# Mutating a helical minibinder against methyltransferase-like protein 7B

The target was methyltransferase-like protein 7B from the red algal family Cyanidiaceae, possibly just one domain of the full protein. Its binding site was mostly helical. An N-terminal stretch rich in aromatic and aliphatic residues formed much of it, joined by a segment nearer the C-terminus and bordered by several charged side chains.

Target sequence: MGQRFSQWYETRLFDGAMELFDSDSMRDLRRKVFENLRWEDSSETPKILEIGVGAGLNLPYYPEWVTELYSASLSPTFPPKAKRRAAERNLTIHHEQSRPVGLPYSDDTFDFVVATLILCSVDDRAAFVKEVHRVLKPGGKYLFMDHAWHTSESQTIASRVIAPLHRRVALGCRIGRTWDEKIYTSSGFRKEDLHVECENPKGFSWLVGKVFYGYAKKQQ

The binder was a 65-residue miniprotein with three helices.

Starting sequence: NKLEKFLEIVFEDDDDGFEEAKEALREIFKKMKEFLKKNGGDDDDKEFSMILIYIAMIVLIFLFE

Here is the predicted structure of the unmutated complex.
């Protein structure tokens, strides 16, 4: 019951909640992030990895020229809601079950890696970003959108009280973490190749801080 | 109504083998709506809906994990 329930909880309750509360402002941020998924070389098809696809909320934002997507998550199978969205986009999916560190891919494999709302749930953020850097090709881009507290802020008392419960409910999400660009720059990305913006998540900043989004480019 | 939409999303697949958990969810929401109505609350409030969904997810974790 426990393992079966945990999978059902994730694919129905949690993914359902994520779908329900995917606001207009969050959709705007996805659009901004995906503007960085640009490909001009008509002689090659780029390889794209998404980590933690969840309900597939990112799938509609891939450009039309994207026809294949690699998928890595803790789930042994590609999630049902994501399957429907992939079919609507005519995407061929290559799914692998994987932990965030120890991705089942060779160095320098992907032109793009997409991971949104994942970093808060990862035990070692720098180790995860280092893995993303490893599997990216030189010149490849890591596209992201994640919650964190701005360095000029303190976590609210209410958020601090709720955090242990949120970690249980939201699949390990730690809402007390502070943004630290060293997570990226100690993992192989240069500061000048890290392009990050910050937005207030309307109505939820008291709980999760800010949304940091953008991309990091792997040096040529 | 956010609570009704959440139920629609969760119950989308009728034959997934988790009918007991689905019934518990339905009952939790029913009782929460009755409590809010009794105490002058608004179950259509977005922030209340989020809190109620949070509580329901916690209860299900304790019941079925």
């Amino acid at each position: 019951m426990g393992q079966r329930f945990s999978q059902w909880y994730e694919t129905r309750l949690f993914d359902g909640a994520m779908e329900l509360f995917d606001s207009d402002s969050m959709r705007d941020l996805r659009r901004k992030v995906f503007e960085n998924l640009r490909w001009e070389d008509s002689s090659e098809t780029p390889k794209i990895l998404e980590i933690g696809v969840g309900a597939g909320l990112n799938l509609p934002y891939y450009p039309e020229w994207v026809t294949e997507l690699y998928s890595a998550s803790l789930s042994p199978t590609f999630p049902p809601k994501a399957k429907r969205r992939a079919a609507e986009r005519n995407l061929t999916i290559h799914h692998e079950q994987s932990r965030p560190v120890g991705l089942p891919y060779s160095d320098d494999t992907f032109d793009f890696v997409v991971a949104t709302l994942i970093l808060c749930s990862v035990d070692d953020r720098a180790a995860f970003v280092k893995e993303v850097h490893r599997v990216l090709k030189p010149g490849g881009k890591y596209l992201f959108m994640d919650h964190a507290w701005h360095t000029s802020e303190s976590q609210t008392i209410a958020s601090r009280v709720i955090a242990p419960l949120h970690r249980r409910v939201a699949l390990g999400c730690r809402i007390g973490r502070t943004w630290d660009e060293k997570i990226y720059t100690s993992s192989g990305f240069r500061k000048e190749d890290l392009h990050v913006e910050c937005e207030n998540p309307k109505g939820f900043s008291w709980l999760v801080g800010k949304v940091f989004y953008g991309y990091a480019k792997k040096q040529q | 109504n956010k609570l009704e939409k959440f139920l629609e999303i969760v119950f989308e697949d009728d034959d997934d083998g988790f009918e007991e958990a689905k019934e518990a969810l339905r009952e939790i929401f029913k009782k929460m709506k009755e409590f809010l109505k009794k105490n002058g609350g608004d179950d259509d409030d977005k922030e209340f809906s989020m809190i109620l969904i949070y509580i329901a997810m916690i209860v299900l974790i304790f019941l079925f994990e």

All structures here were computer models, and every effect on binding was predicted from them rather than measured.

At the start, the binder's first helix lay against target L13, G16, A17 and L20, while the loop after it and the second helix met target W8. The third helix reached from target F21 across to Y9, V169 and R168. Each step mutated the incumbent, meaning the best design up to that point, and was compared with it.

## Step 1: V10→S / I61→W

Mutating the binder with V10→S / I61→W left predicted affinity essentially unchanged. Binder V10, in the first helix, had rested against target W8 and L13, whereas serine made a hydrogen bond to the backbone of target R12. In the third helix, I61 had touched target Y9 and R168, and the larger tryptophan also reached F5, S6 and V169.

The wider aromatic contact may have offset the loss of valine's nonpolar surface, or both mutations may have mattered little. The incumbent stayed.

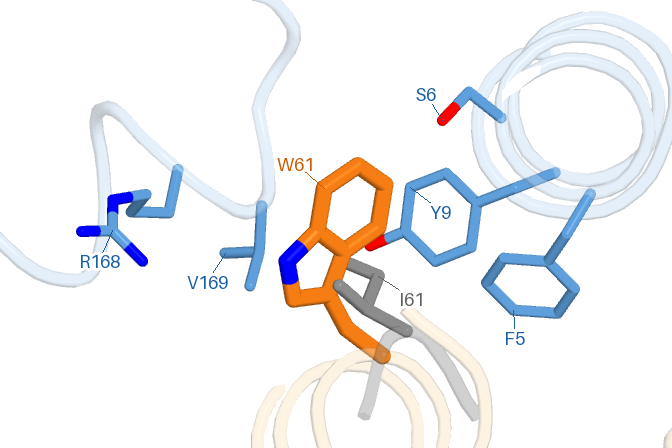
Binder I61→W beside target F5, S6, Y9, R168 and V169, with the old side chain gray, the new one orange and target residues blue. Dashes in these pictures mark polar contacts in a single prediction; a bond that most other predictions lack is treated as absent in the text.

## Step 2: D14→E / F18→Y

With D14→E / F18→Y, the modelled interaction got weaker. Both positions lay in the binder's first loop, where D14 had no consistent partner and F18 nestled against target R4, F5 and W8.

The variant could not be placed reliably on the target, so its new contacts were unknown. Tyrosine's hydroxyl may have been awkward between aromatic rings, or the longer glutamate may have disturbed the loop. Neither mutation was kept.

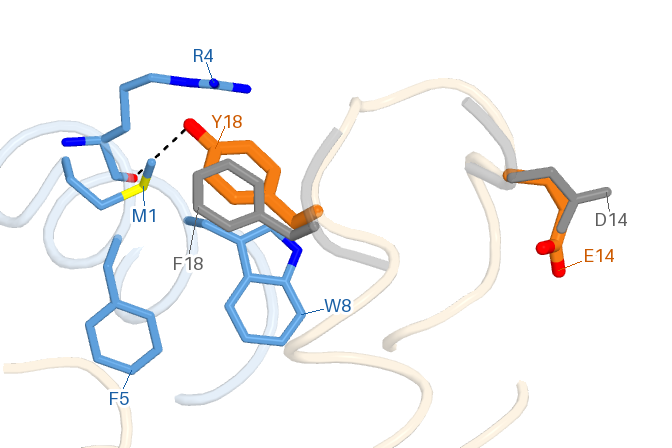
Binder F18→Y and D14→E, shown with target M1, R4, F5 and W8.

## Step 3: F18→M / L60→I

The pair F18→M / L60→I was computed to be about neutral. Methionine at binder position 18 met the same target residues as phenylalanine, R4, F5 and W8. In the third helix, isoleucine kept leucine's contact with target L13 and added F5.

Both replacements preserved hydrophobic character, which suggested that position 18 could do without a ring if a nonpolar side chain covered the same surface. The incumbent was retained.

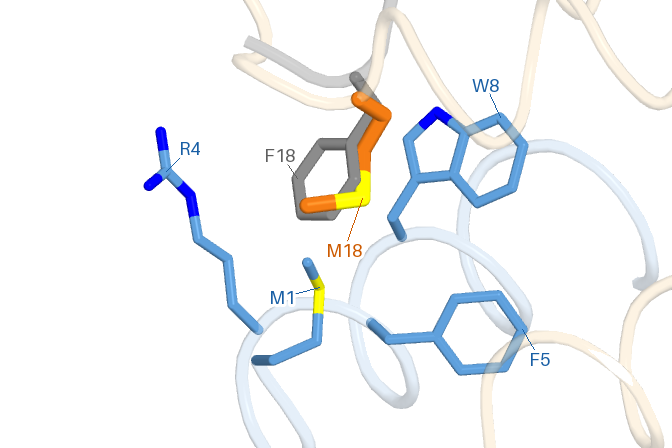
Binder F18→M next to target M1, R4, F5 and W8.

## Step 4: I9→Q / F64→M

Introducing I9→Q / F64→M was predicted to impair binding. Binder I9 had fitted against target G16, E19 and L20, and F64, at the end of the third helix, against target F5. No trustworthy model of the new complex emerged.

Glycine leaves a shallow hollow on a helix, which a branched hydrocarbon may fill better than a polar amide. Methionine also gave up a pairing of aromatic rings. Either could have been responsible, and both were discarded.

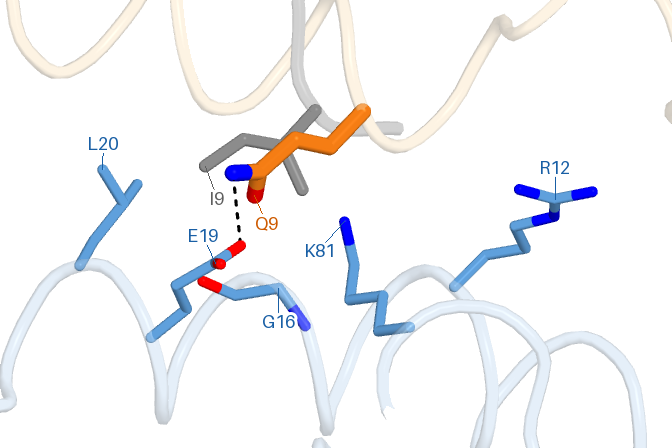
Binder I9→Q with target R12, G16, E19, L20 and K81.

## Step 5: F18→E / M57→K

Predicted affinity was much lower after F18→E / M57→K. Binder M57 had projected from the middle of the third helix into a pocket lined by target Y9, L13, F14 and V169, while F18 covered target F5 and W8.

The variant's position on the target was uncertain, but both mutations put charges where hydrophobic side chains had been. Stripping water from a charged group is costly without a compensating partner, a likely reason for the decline. The pair was rejected.

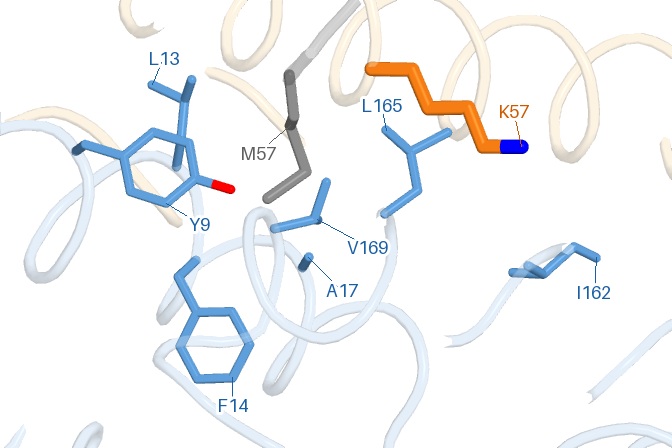
Binder M57→K, overlaid on the earlier design's pose, among target Y9, L13, F14, A17 and V169.

## Step 6: Y54→W / M57→V

The combination Y54→W / M57→V was far inferior by the score. Binder Y54, one helical turn from M57, had lain against target I162 and H166 and hydrogen-bonded to the histidine. The mutant gave no dependable binding geometry.

Tryptophan is bulkier and lacks tyrosine's hydroxyl, while valine is shorter than methionine and less suited to a helix. No charge was added, so shape and reach may have mattered here as well as hydrophobicity. The incumbent stood.

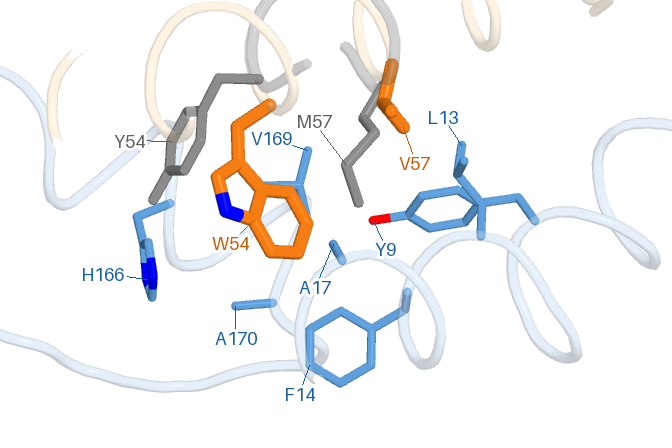
Binder Y54→W and M57→V with target Y9, L13, F14, H166 and V169.

## Step 7: D13→T

The single mutation D13→T was computed to be unfavorable. Binder D13, at the end of the first helix, had only grazed target R12, and threonine formed a hydrogen bond to it.

The contacts therefore did not explain the result. One possibility was that losing a negative charge near a basic part of the target cost more than the bond returned. Aspartate was kept.

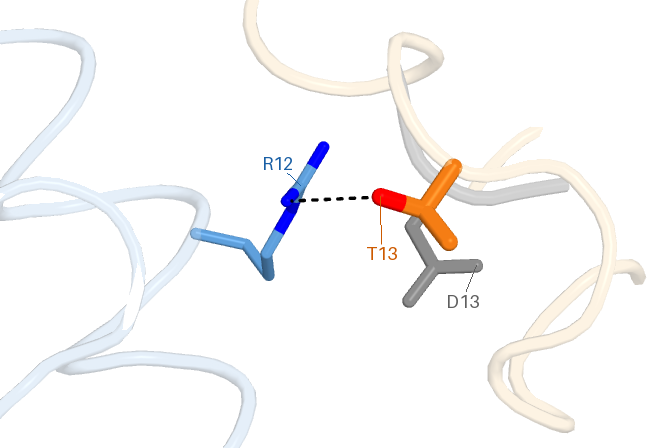
Binder D13→T beside target R12.

## Step 8: K2→L / E12→I

Predicted binding hardly moved with K2→L / E12→I, both in the binder's first helix. K2 had only brushed target L20 and F21, whereas leucine settled against L20. E12 had formed salt bridges with target K81 and R84, which isoleucine exchanged for a glancing contact with R12.

Exposed salt bridges often contribute little because water competes for both partners, although the new leucine contact could also have masked a loss. The incumbent did not change.

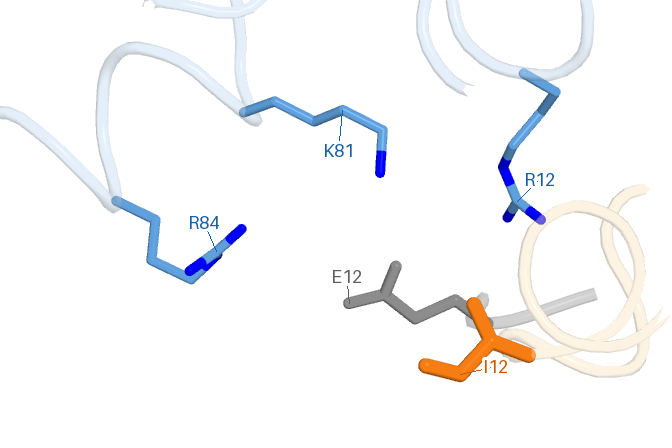
Binder E12→I with target R12, K81 and R84.

## Step 9: K5→R / M50→H

The modelled interaction got stronger with K5→R / M50→H. In the binder's first helix, arginine lay against target L20 as lysine had. In the third, histidine kept methionine's partners, target F21 and F204. Elsewhere, binder D13 gained a salt bridge with target R84, and binder Y54 and I61 reached target V169 as I58 withdrew from it.

Since the mutated positions kept their partners, the gain may have come from a subtle reseating of the binder, with neither mutation separately creditable. This variant became the incumbent.

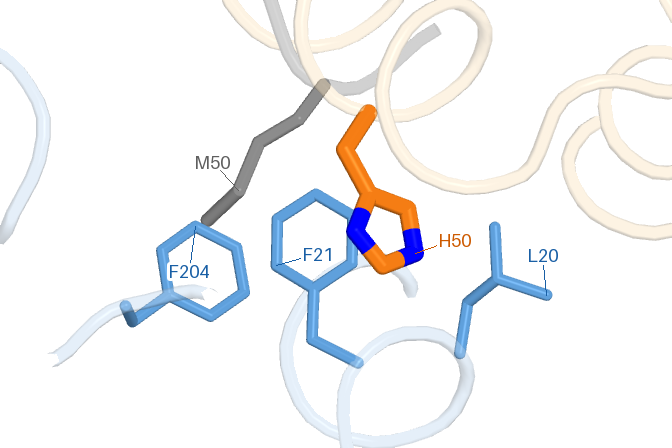
Binder M50→H near target L20, F21 and F204.

## Step 10: G17→L

On its own, G17→L was predicted to impair binding severely. This glycine in the binder's loop had made only faint contact with target R4 and W8, and the leucine variant could not be positioned with confidence.

Glycine allows backbone angles that other residues resist, and it needs very little room. Leucine may have distorted the turn or crowded the target, so a residue with little contact could still be important. Glycine remained.

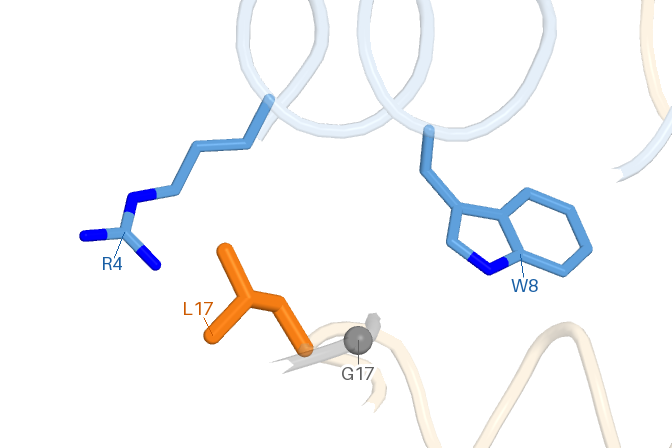
Binder G17→L next to target R4 and W8.

## Step 11: D14→Y / Y54→N

The mutations D14→Y / Y54→N were computed to be strongly unfavorable. In the current incumbent, binder D14 hydrogen-bonded to target W8 and formed a salt bridge with R12. Binder Y54 hydrogen-bonded to target H166 and leaned on both H166 and V169.

The new complex was too uncertain to interpret. Tyrosine removed a loop charge, and asparagine was probably too short to replace an aromatic ring. As with the earlier replacements at these positions, pairing prevented assigning the loss, and neither was carried forward.

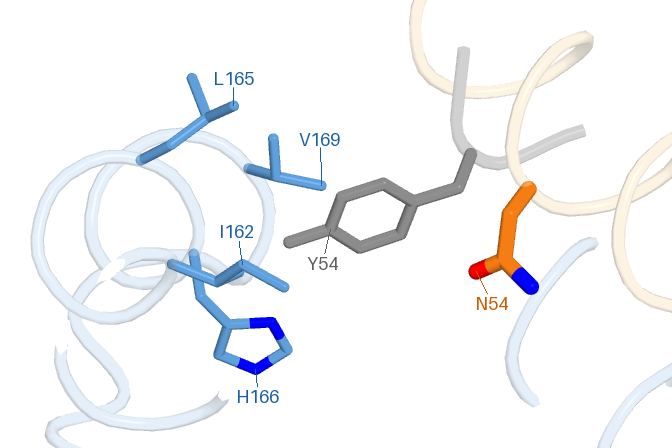
Binder Y54→N, superimposed on the earlier design's pose, with target I162, L165, H166 and V169.

## Step 12: I61→K

Predicted affinity fell sharply with I61→K. Binder I61 had been packed against target Y9, R168 and V169. Lysine still touched Y9 and V169 but lost R168, and several contacts shifted along the binder's first helix.

Tryptophan had been tolerated here in step 1, alongside another mutation, so the trouble was more plausibly charge than size. Lysine brought a positive group to a nonpolar patch next to an arginine. The incumbent kept its isoleucine.

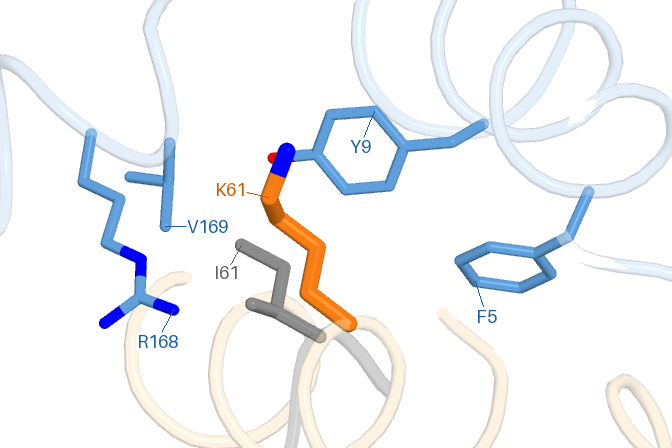
Binder I61→K among target F5, Y9, R168 and V169.

## Step 13: A21→F

The mutation A21→F was predicted to improve binding. In the binder's second helix, alanine had touched target F5 and W8, and phenylalanine retained both while extending to R4. Binder E12 and D15 gained salt bridges with target K81 and R12 respectively, though E12 also approached the like-charged target E19 and some contacts with W8 and R12 were lost.

The ring probably filled space beside the target's aromatic residues that a methyl group had left open. It was adopted into the incumbent.

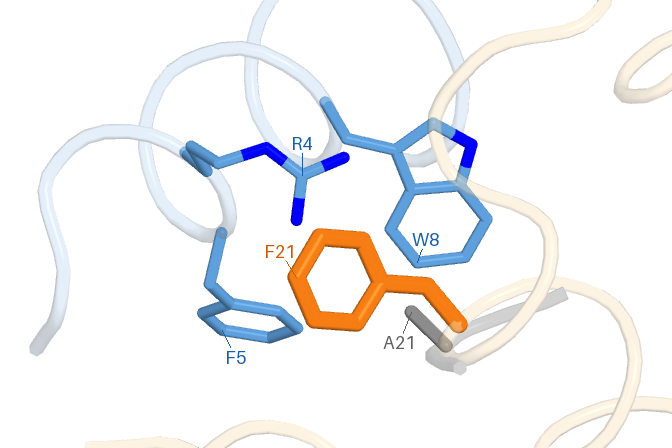
Binder A21→F against target R4, F5 and W8.

## Step 14: D15→E / F64→L

The modelled interaction became much weaker with D15→E / F64→L. D15, in the binder's loop, had paired with target R12, and binder F64 had rested on target F5. The variant yielded no reliable arrangement.

Both mutations looked conservative, yet glutamate lengthened the side chain and leucine removed a ring. Together with step 4, this hinted that position 64 favored an aromatic residue, although it was never mutated alone. Both were dropped.

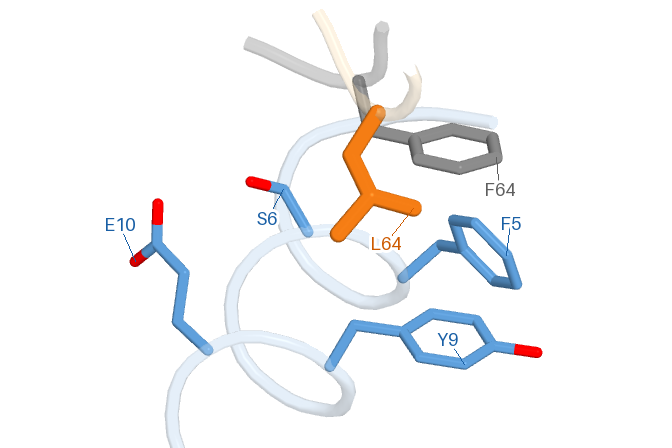
Binder F64→L with target F5, S6, Y9 and E10.

## Step 15: D16→E / K22→N

Predicted affinity was higher with D16→E / K22→N. At binder loop position 16, neither the incumbent's aspartate nor the new glutamate had a persistent target partner. In the second helix, K22 had scarcely reached target W8, whereas asparagine hydrogen-bonded to it. Binder R5 also gained a salt bridge with target E19 and contact with L20, and binder I9 reached target K81.

A short amide is a plausible partner for tryptophan's ring NH, but an indirect contribution from E16 could not be excluded. Both mutations entered the incumbent.

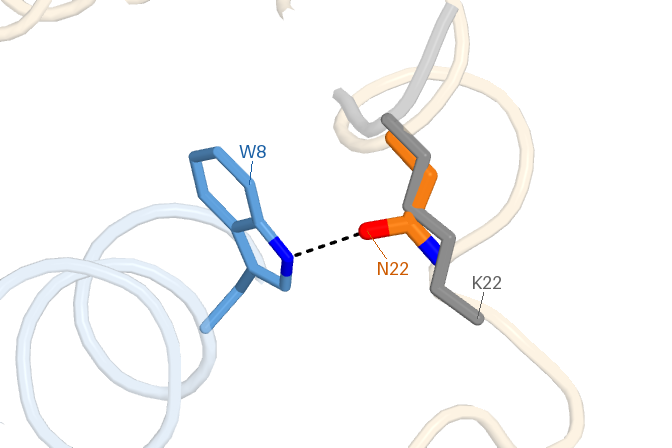
Binder K22→N beside target W8.

## The resulting design

The best design overall carried K5→R / D16→E / A21→F / K22→N / M50→H. It was far superior to the start by the score, and its interface was modelled with confidence.

Final sequence: NKLERFLEIVFEDDDEGFEEFNEALREIFKKMKEFLKKNGGDDDDKEFSHILIYIAMIVLIFLFE

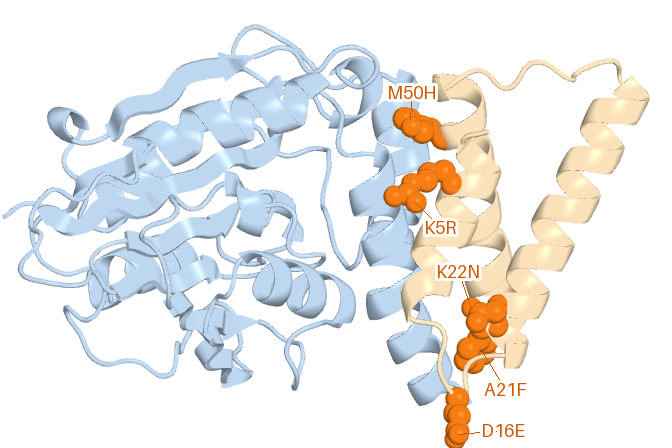
The final complex, with the target pale blue, the binder pale orange and side chains that differ from the start as orange spheres.

## What this target wants from a binder

The predictions favored a hydrophobic center. Binder F6 and I9 covered the surface around target G16 and L20, while M57 supplied a long, flexible side chain to the pocket at target Y9, L13, F14 and V169. Position 61 suited an uncharged, nonpolar residue. Around target F5 and W8, the models favored an aromatic ring at binder position 21 and a sizeable hydrophobic residue at 18. Keeping binder Y54 against target H166 and F64 against target F5 also looked prudent, though that evidence came from paired mutations.

At the rim, the preferred design placed acidic binder residues, including D13 and D15, near target R12, K81 and R84. It also paired binder R5 with target E19 and binder N22 with target W8, and set binder H50 against target F21. The predictions argued against lysine at binder position 61, bulk in place of G17 and threonine in place of D13, and more tentatively against charges at 18 or 57.